# Mutational analysis of a nanobody against a DUF6894 protein

The starting design was a 118-residue nanobody with no reliably predicted position on its target, a DUF6894 domain-containing protein from *Rubellimicrobium rubrum*. All structures and binding effects described here were computed, not measured.

Target sequence: MPRYFFNIEDDRHLSDQVGVVLPDLEAARVTAVATSGAIIKDHAKRFWPDPNWKMRVTDEQGSIVCDLSFTGTVGAS

Starting nanobody: QVQLQESGGGLVQAGGSLRLSCAGSGRTSSILYIAWFRQAPGKEREFVSSINFLVDLTVYRDSVKGRFTIARDNAANAVYLQMNSLKPEDTAVYYCAADDYLTLKLYWGQGTQVTVSS

Structure prediction before any mutation:
């Protein structure tokens, strides 16, 4: 069963050392979108001081399955 | 802190059924993924089944597909593993694990013994 690693690229650079067993690349990409949405929603108040959030999903060989980024800009005053 | 407690293990004859339960306590709001693993004596811990609550996705090890079913029990704040058509090869200590998306840590229960006699 393929295993996928969900790495968060913020100031902490959280690396997924355990991984998640998922059936294929499509499942991994869907899971990445859903999971990133949940994380961003839970940390909405902390987003704007540093409006840059990224997730990189890799397979067991280290190949990139997907890169997700969530960015924001504030309008001119 | 997430704490997990397995229950429902025991001794059963081949062809029989057991239902394992994984009950969570503590801070569980960021737990979106629950999995069952098993470890037979002298073997490495192996994946059995998982459920992802965000995408309603269940995954099974090929050797248990069609025999095992993982599902959520919202009333008990628990996940269960229904094991049918049990074989001696299914004998192991079964562990549940929870992936906390806020910490990227996997939390483990204490394990429950399943023994299938021939």
């Amino acid at each position: 069963m393929p295993r996928y690693f969900f790495n968060i690229e913020d100031d902490r650079h959280l690396s997924d050392q355990v991984g998640v067993v998922l059936p294929d690349l499509e499942a991994a990409r869907v899971t990445a979108v859903a999971t990133s949405g949940a994380i961003i929603k839970d940390h909405a108040k902390r987003f704007w001081p540093d409006p840059n959030w990224k997730m990189r999903v890799t397979d067991e060989q280290g190949s990139i399955v997907c890169d997700l980024s969530f960015t924001g800009t504030v309008g001119a005053s | 802190q997430v704490q997990l407690q397995e229950s429902g293990g025991g001794l059963v004859q081949a062809g029989g059924s057991l239902r394992l339960s994984c009950a969570g306590s503590g801070r569980t709001s960021s737990i979106l993924y629950i999995a069952w693993f098993r470890q037979a004596p002298g073997k490495e811990r192996e994946f059995v089944s998982s459920i992802n609550f965000l995408v309603d996705l269940t995954v099974y090890r090929d050797s248990v597909k069609g025999r095992f079913t993982i599902a959520r029990d919202n009333a008990a704040n628990a996940v269960y593993l229904q094991m049918n058509s049990l074989k001696p090869e299914d004998t192991a200590v079964y562990y549940c694990a929870a992936d906390d998306y806020l910490t990227l840590k996997l939390y483990w229960g204490q394990g429950t013994q399943v023994t299938v006699s021939s």

Residues are numbered sequentially along each chain, without an antibody numbering scheme. Each mutant was made from, and compared with, the best nanobody so far, termed the incumbent.

## 1. Tyr33→Phe, Ile34→Thr, Asn52→Leu and Leu104→Phe

Together, these mutations were expected to make binding neither stronger nor weaker. The mutant did adopt a defined pose, with Phe33 against target Val20, Leu52 against target Val20, Leu22 and Thr31, and Phe104 against target Ile8 and Leu14; Thr34 made no lasting contact. These contacts did not explain the lack of gain, and the starting design was retained.

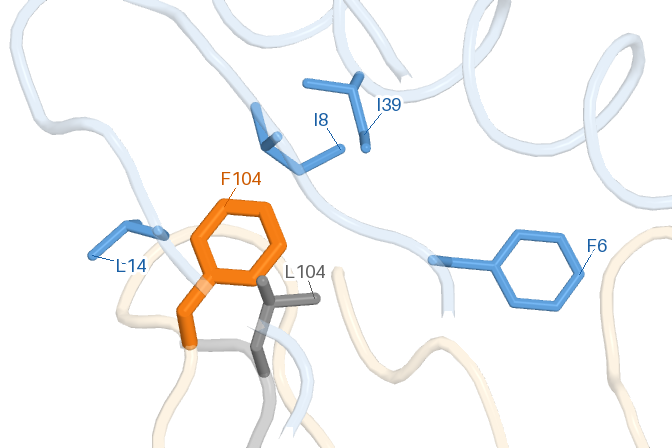
Leu104→Phe, with the old side chain in gray, the new in orange, and target Phe6, Ile8, Leu14 and Ile39 in blue. Each close-up shows one of several predicted models, with close polar atoms joined by dashes; the text counts only contacts that most of the models share.

## 2. Tyr33→Leu

Predicted binding improved after Tyr33→Leu in CDR1, and this mutant became the incumbent. The nanobody now took up a defined position, although Leu33 only grazed target Val20. So slight a contact did not itself account for the gain.

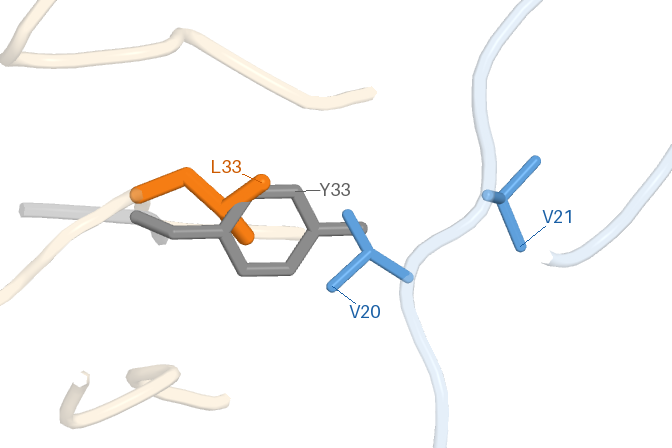
Tyr33→Leu beside target Val20 and Val21.

## 3. Asn52→Tyr, Val59→Thr, Tyr101→Trp and Leu104→Ile

This combination greatly weakened modelled binding and left no reliable pose. In the incumbent, Asn52 had brushed target Thr31, Val59 had met target Met1 and Pro23, and Leu104 had rested on target Ile8 and Leu14. Tyr101 had engaged target Ala38, Ile39 and Asp42. The loss could not be assigned to any one mutation.

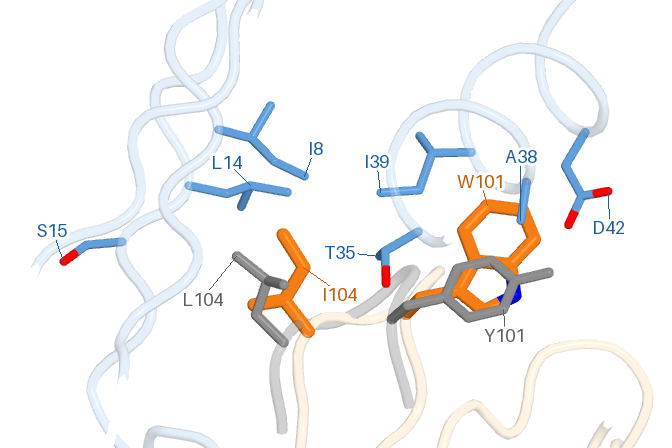
Tyr101→Trp and Leu104→Ile, overlaid on the earlier pose, near target Ile8, Leu14, Ala38, Ile39 and Asp42.

## 4. Tyr101→Asn

There was reason to expect much weaker binding with Tyr101→Asn in CDR3. The tyrosine had lain against Ala38 and Ile39 of the target helix and hydrogen-bonded to Asp42, whereas the mutant could not be placed with confidence. Asparagine was probably too short and polar to replace the ring.

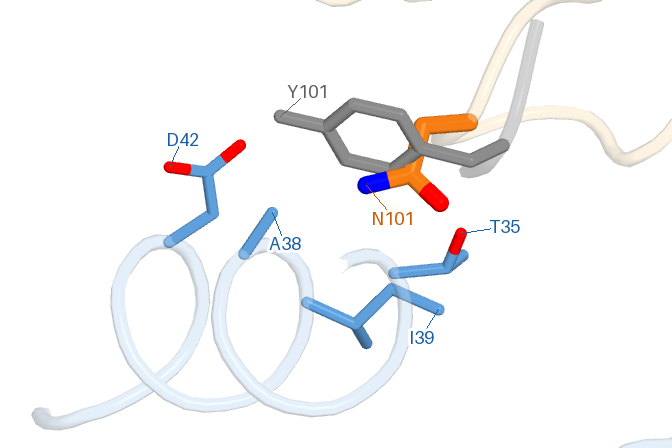
Tyr101→Asn, overlaid on the earlier pose, near target Ala38, Ile39 and Asp42.

## 5. Leu33→Arg

Computed binding deteriorated sharply after Leu33→Arg. Leucine had sat at the edge of target Val20, and with arginine the defined pose disappeared. A long, charged side chain was probably costly to accommodate beside this nonpolar surface.

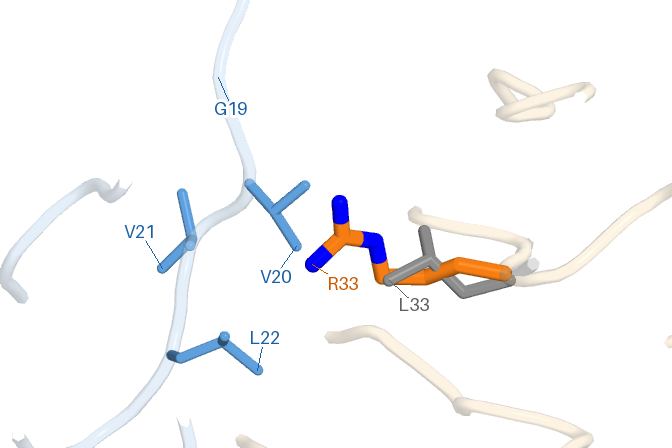
Leu33→Arg, overlaid on the earlier pose, near target Val20, Val21 and Leu22.

## 6. Leu104→Phe

Leu104→Phe in CDR3 improved predicted binding and was carried forward. Phenylalanine kept the leucine's contacts with target Ile8 and Leu14 and also reached Phe6 and Asp16, suggesting that the ring covered this largely hydrophobic patch more fully. Elsewhere, nanobody Phe47 met target Met1 and Asn52 hydrogen-bonded to target Thr31, while Leu102 lost contact with target His43.

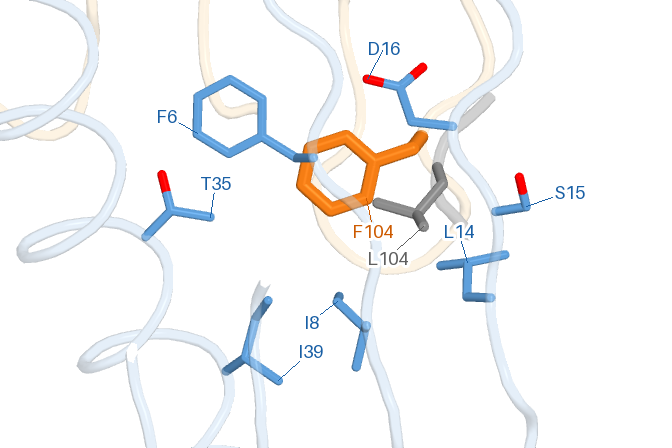
Leu104→Phe among target Phe6, Ile8, Leu14 and Asp16.

## 7. Leu54→Gly

Leu54→Gly in CDR2 was expected to make binding much weaker. Leucine had covered Ala34, Thr35 and Ala38 on the target helix, and the mutant had no dependable pose. Such small helix residues leave room for a partner's side chain; glycine offered none and may also have loosened the loop.

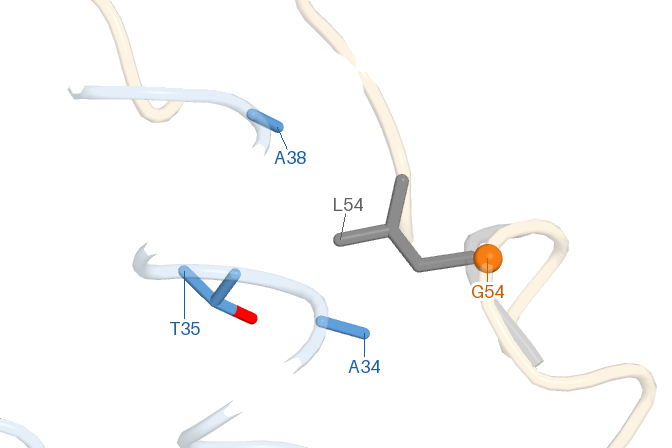
Leu54→Gly opposite target Ala34, Thr35 and Ala38.

## 8. Leu32→Ile, Asp99→Glu, Tyr101→Phe and Phe104→Trp

Modelled binding deteriorated severely after these chemically conservative mutations, and no clear pose remained. Previously, Leu32 had rested on target Val20, Asp99 had skimmed target Gly19 and Val20, and Phe104 had occupied the patch around target Ile8. Tyr101→Phe removed the hydroxyl available to bond with target Asp42, and tryptophan may have been too bulky at position 104, but neither effect was isolated.

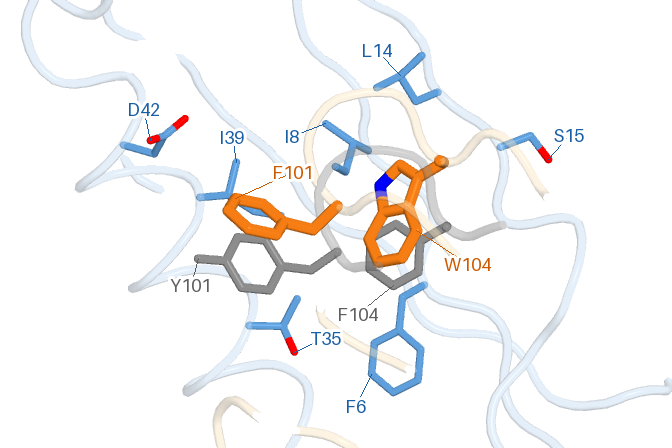
Phe104→Trp and Tyr101→Phe near target Phe6, Ile8, Ile39 and Asp42.

## 9. Leu102→Trp

Leu102→Trp in CDR3 had no appreciable effect on predicted binding, so the incumbent stood. The backbone hydrogen bond to target Arg12 persisted, and the indole added packing against target Arg12, Ile39 and His43. The backbone bond may have mattered more here than side-chain size.

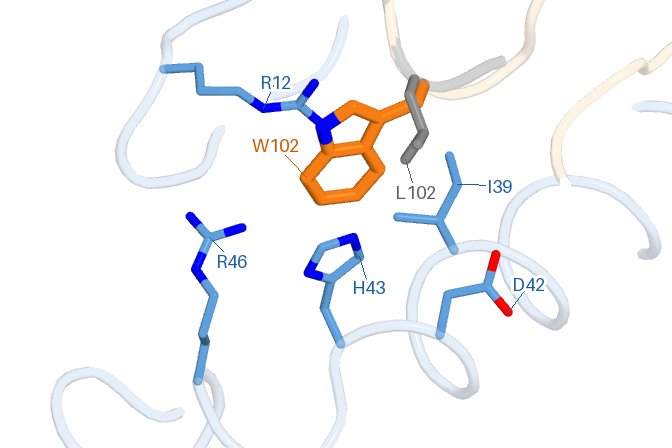
Leu102→Trp near target Arg12, Ile39 and His43.

## 10. Phe104→Gly

There was reason to expect far weaker binding with Phe104→Gly. The ring had contacted target Phe6, Ile8, Leu14 and Asp16, and without it the nanobody's placement became uncertain. Hydrophobic bulk at this position appeared to anchor CDR3.

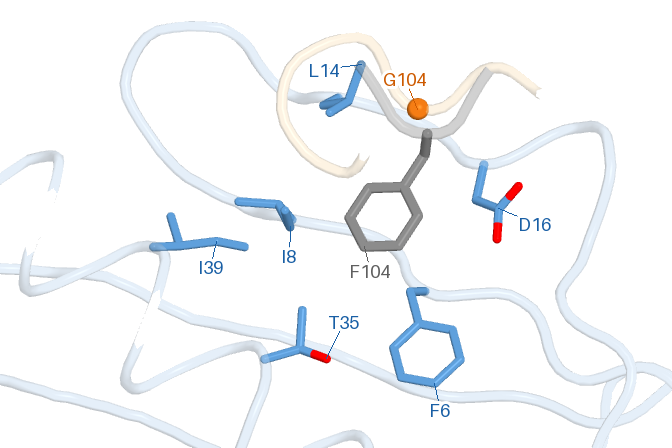
Phe104→Gly, overlaid on the earlier pose, near target Phe6, Ile8, Leu14 and Asp16.

## 11. Leu32→Gln

Computed binding deteriorated greatly after Leu32→Gln in CDR1. Packing against target Val20 gave way to a hydrogen bond with target Thr35. Nanobody Phe47, Asn52 and Val55 also lost their respective interactions with target Met1, Thr31 and Val30. The new polar bond apparently could not repay the lost packing and wider disturbance.

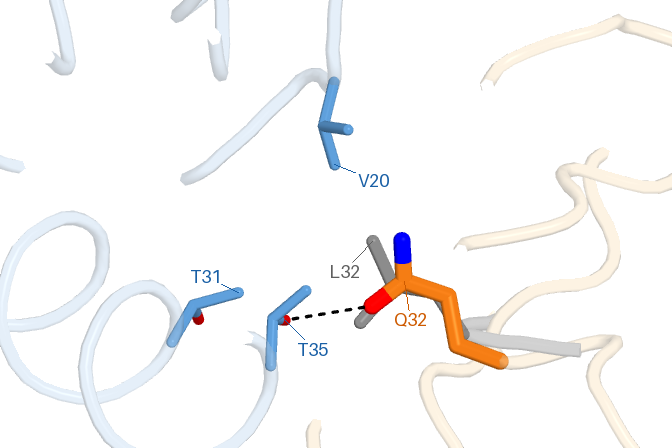
Leu32→Gln near target Val20, Thr31 and Thr35.

## 12. Asn52→Phe

Asn52→Phe in CDR2 improved modelled binding, giving a new incumbent. The hydrogen bond to target Thr31 was replaced by ring packing across target Val20, Leu22 and Thr31, although nanobody Val59 lost contact with target Pro23. This mostly nonpolar surface seemed better served by hydrophobic cover than by an amide.

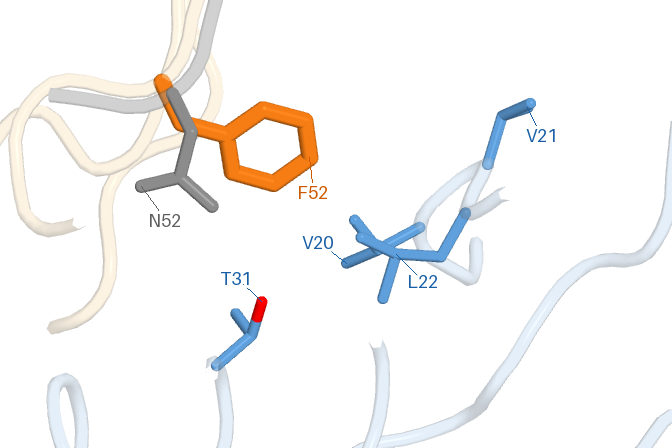
Asn52→Phe beside target Val20, Leu22 and Thr31.

## 13. Asp99→Arg

Asp99→Arg in CDR3 was expected to leave binding about as strong as before, and the incumbent was kept. Aspartate had only skimmed target Gly19 and Val20, whereas arginine formed a salt bridge with target Asp16 and a hydrogen bond to the Gly19 backbone. However, Phe104 parted from target Asp16 and Leu106 from target Val18, possibly offsetting those gains.

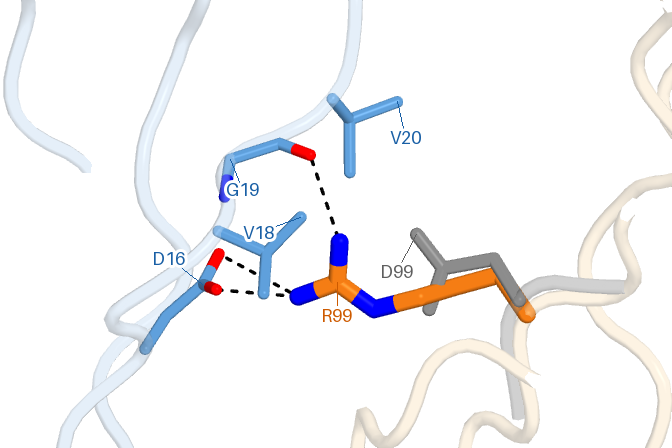
Asp99→Arg near target Asp16, Val18, Gly19 and Val20.

## 14. Leu33→Tyr

Predicted binding deteriorated after the reversion Leu33→Tyr, in agreement with mutant 2. Tyrosine lay more fully against target Val20 than leucine had, so the contacts did not explain the decline.

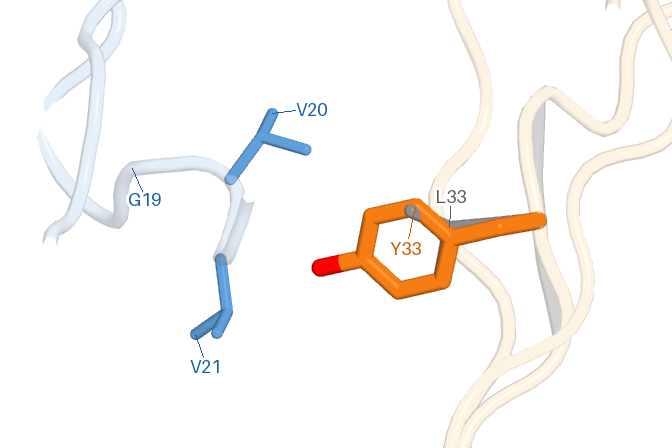
Leu33→Tyr beside target Gly19, Val20 and Val21.

## 15. Phe52→Thr

Phe52→Thr greatly weakened computed binding. Where the ring had spanned target Val20, Leu22 and Thr31, threonine scarcely reached Leu22 and was probably too small to cover the patch. New contacts from Leu57 to target Ala27 and from Val59 to target Pro23 did not compensate.

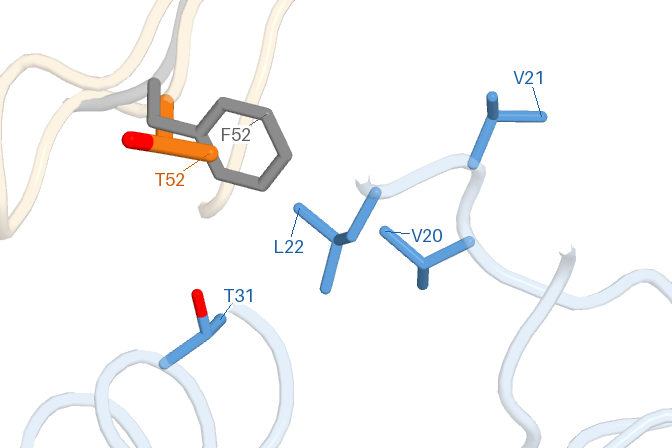
Phe52→Thr near target Val20, Leu22 and Thr31.

## 16. Leu33→Lys

There was reason to expect much weaker binding with Leu33→Lys. Leucine had lightly touched target Val20, while the mutant lacked a settled pose. Together with the arginine result, this suggested that positive charge was poorly tolerated here.

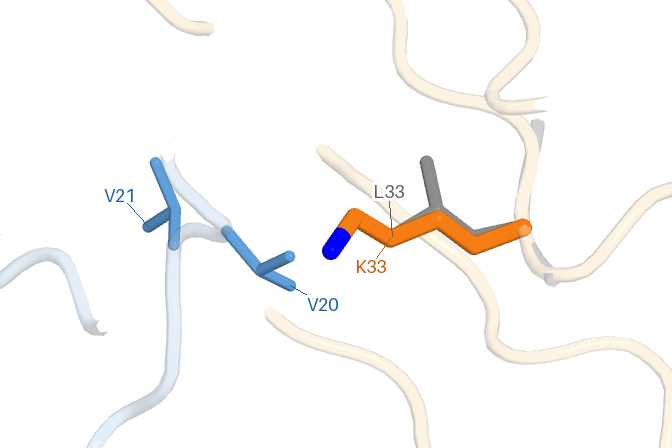
Leu33→Lys, overlaid on the earlier pose, near target Val20 and Val21.

## 17. Val55→Leu

Modelled binding deteriorated after Val55→Leu in CDR2. Valine had made only glancing contact with Val30, Thr31 and Ala34 of the target helix, and leucine packed against the same residues. Crowding was possible, but the contacts alone gave no explanation.

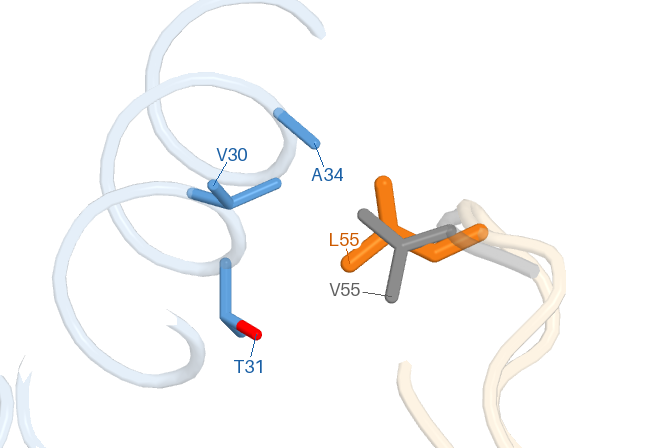
Val55→Leu opposite target Val30, Thr31 and Ala34.

## 18. Leu33→Tyr, Thr58→Leu, Asp99→Arg and Phe104→Met

Together, these mutations improved predicted binding and were all retained. Tyr33 rested on target Val20, which leucine had only grazed, and position 58 made no persistent contact before or after. Arg99 replaced the aspartate's faint contacts with a salt bridge to target Asp16 and a hydrogen bond to the Gly19 backbone. Met104 kept the phenylalanine's contact with target Ile8, but not with Phe6 or Asp16. Target Asp42 lost its hydrogen bond to Tyr101 and gained packing from Leu102.

Individually, Leu33→Tyr had been unfavorable and Asp99→Arg neutral, and the other mutations were never tested alone. The gain could therefore be credited only to the combination.

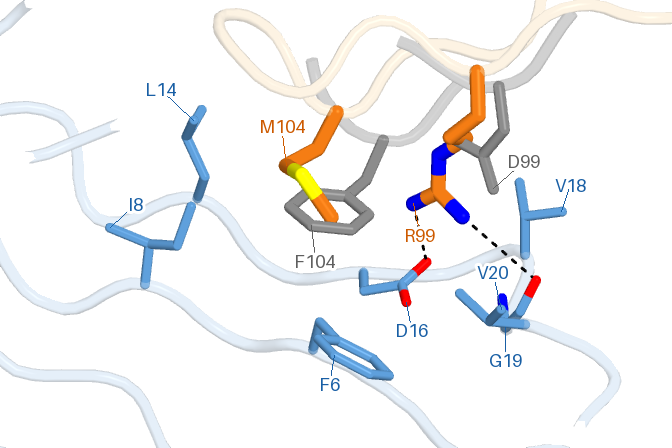
Phe104→Met and Asp99→Arg near target Phe6, Ile8, Asp16 and Gly19.

## The final design and the target's preferences

Mutant 18 was the best design overall, with far better predicted binding than the start and a confidently modelled interface. Its net mutations were Asn52→Phe, Thr58→Leu, Asp99→Arg and Leu104→Met.

Final nanobody: QVQLQESGGGLVQAGGSLRLSCAGSGRTSSILYIAWFRQAPGKEREFVSSIFFLVDLLVYRDSVKGRFTIARDNAANAVYLQMNSLKPEDTAVYYCAARDYLTMKLYWGQGTQVTVSS

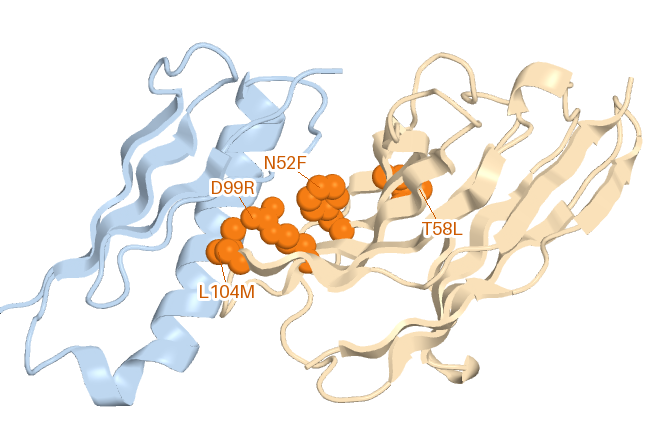
The final complex, with the target in pale blue, the nanobody in pale orange, and side chains differing from the start as orange spheres.

The predictions favored hydrophobic cover of three target surfaces. Around target Val20, Leu22 and Thr31, they favored a large nonpolar residue, phenylalanine, at nanobody position 52, supported by Leu32; framework Phe47 lay on neighboring target Val21. Along the target helix from Ala34 to Ile39, they favored the aliphatic Leu54 and aromatic Tyr101. At target Ile8, they favored a sizeable hydrophobic residue at position 104: phenylalanine surpassed leucine, and methionine served in the final combination.

Polar contacts from Arg99 to target Asp16 and Gly19, and from the Leu102 backbone to target Arg12, completed the interface, although Arg99 alone brought no predicted gain. Position 33 favored an uncharged residue, with leucine ahead of tyrosine in direct comparisons.

The predictions argued against positive charge at position 33, glycine at 54 or 104, and small or amide-bearing polar replacements at 32, 52 or 101. Extra contact was not sufficient in itself: a larger side chain left modelled binding unchanged at position 102 and weakened it at 55.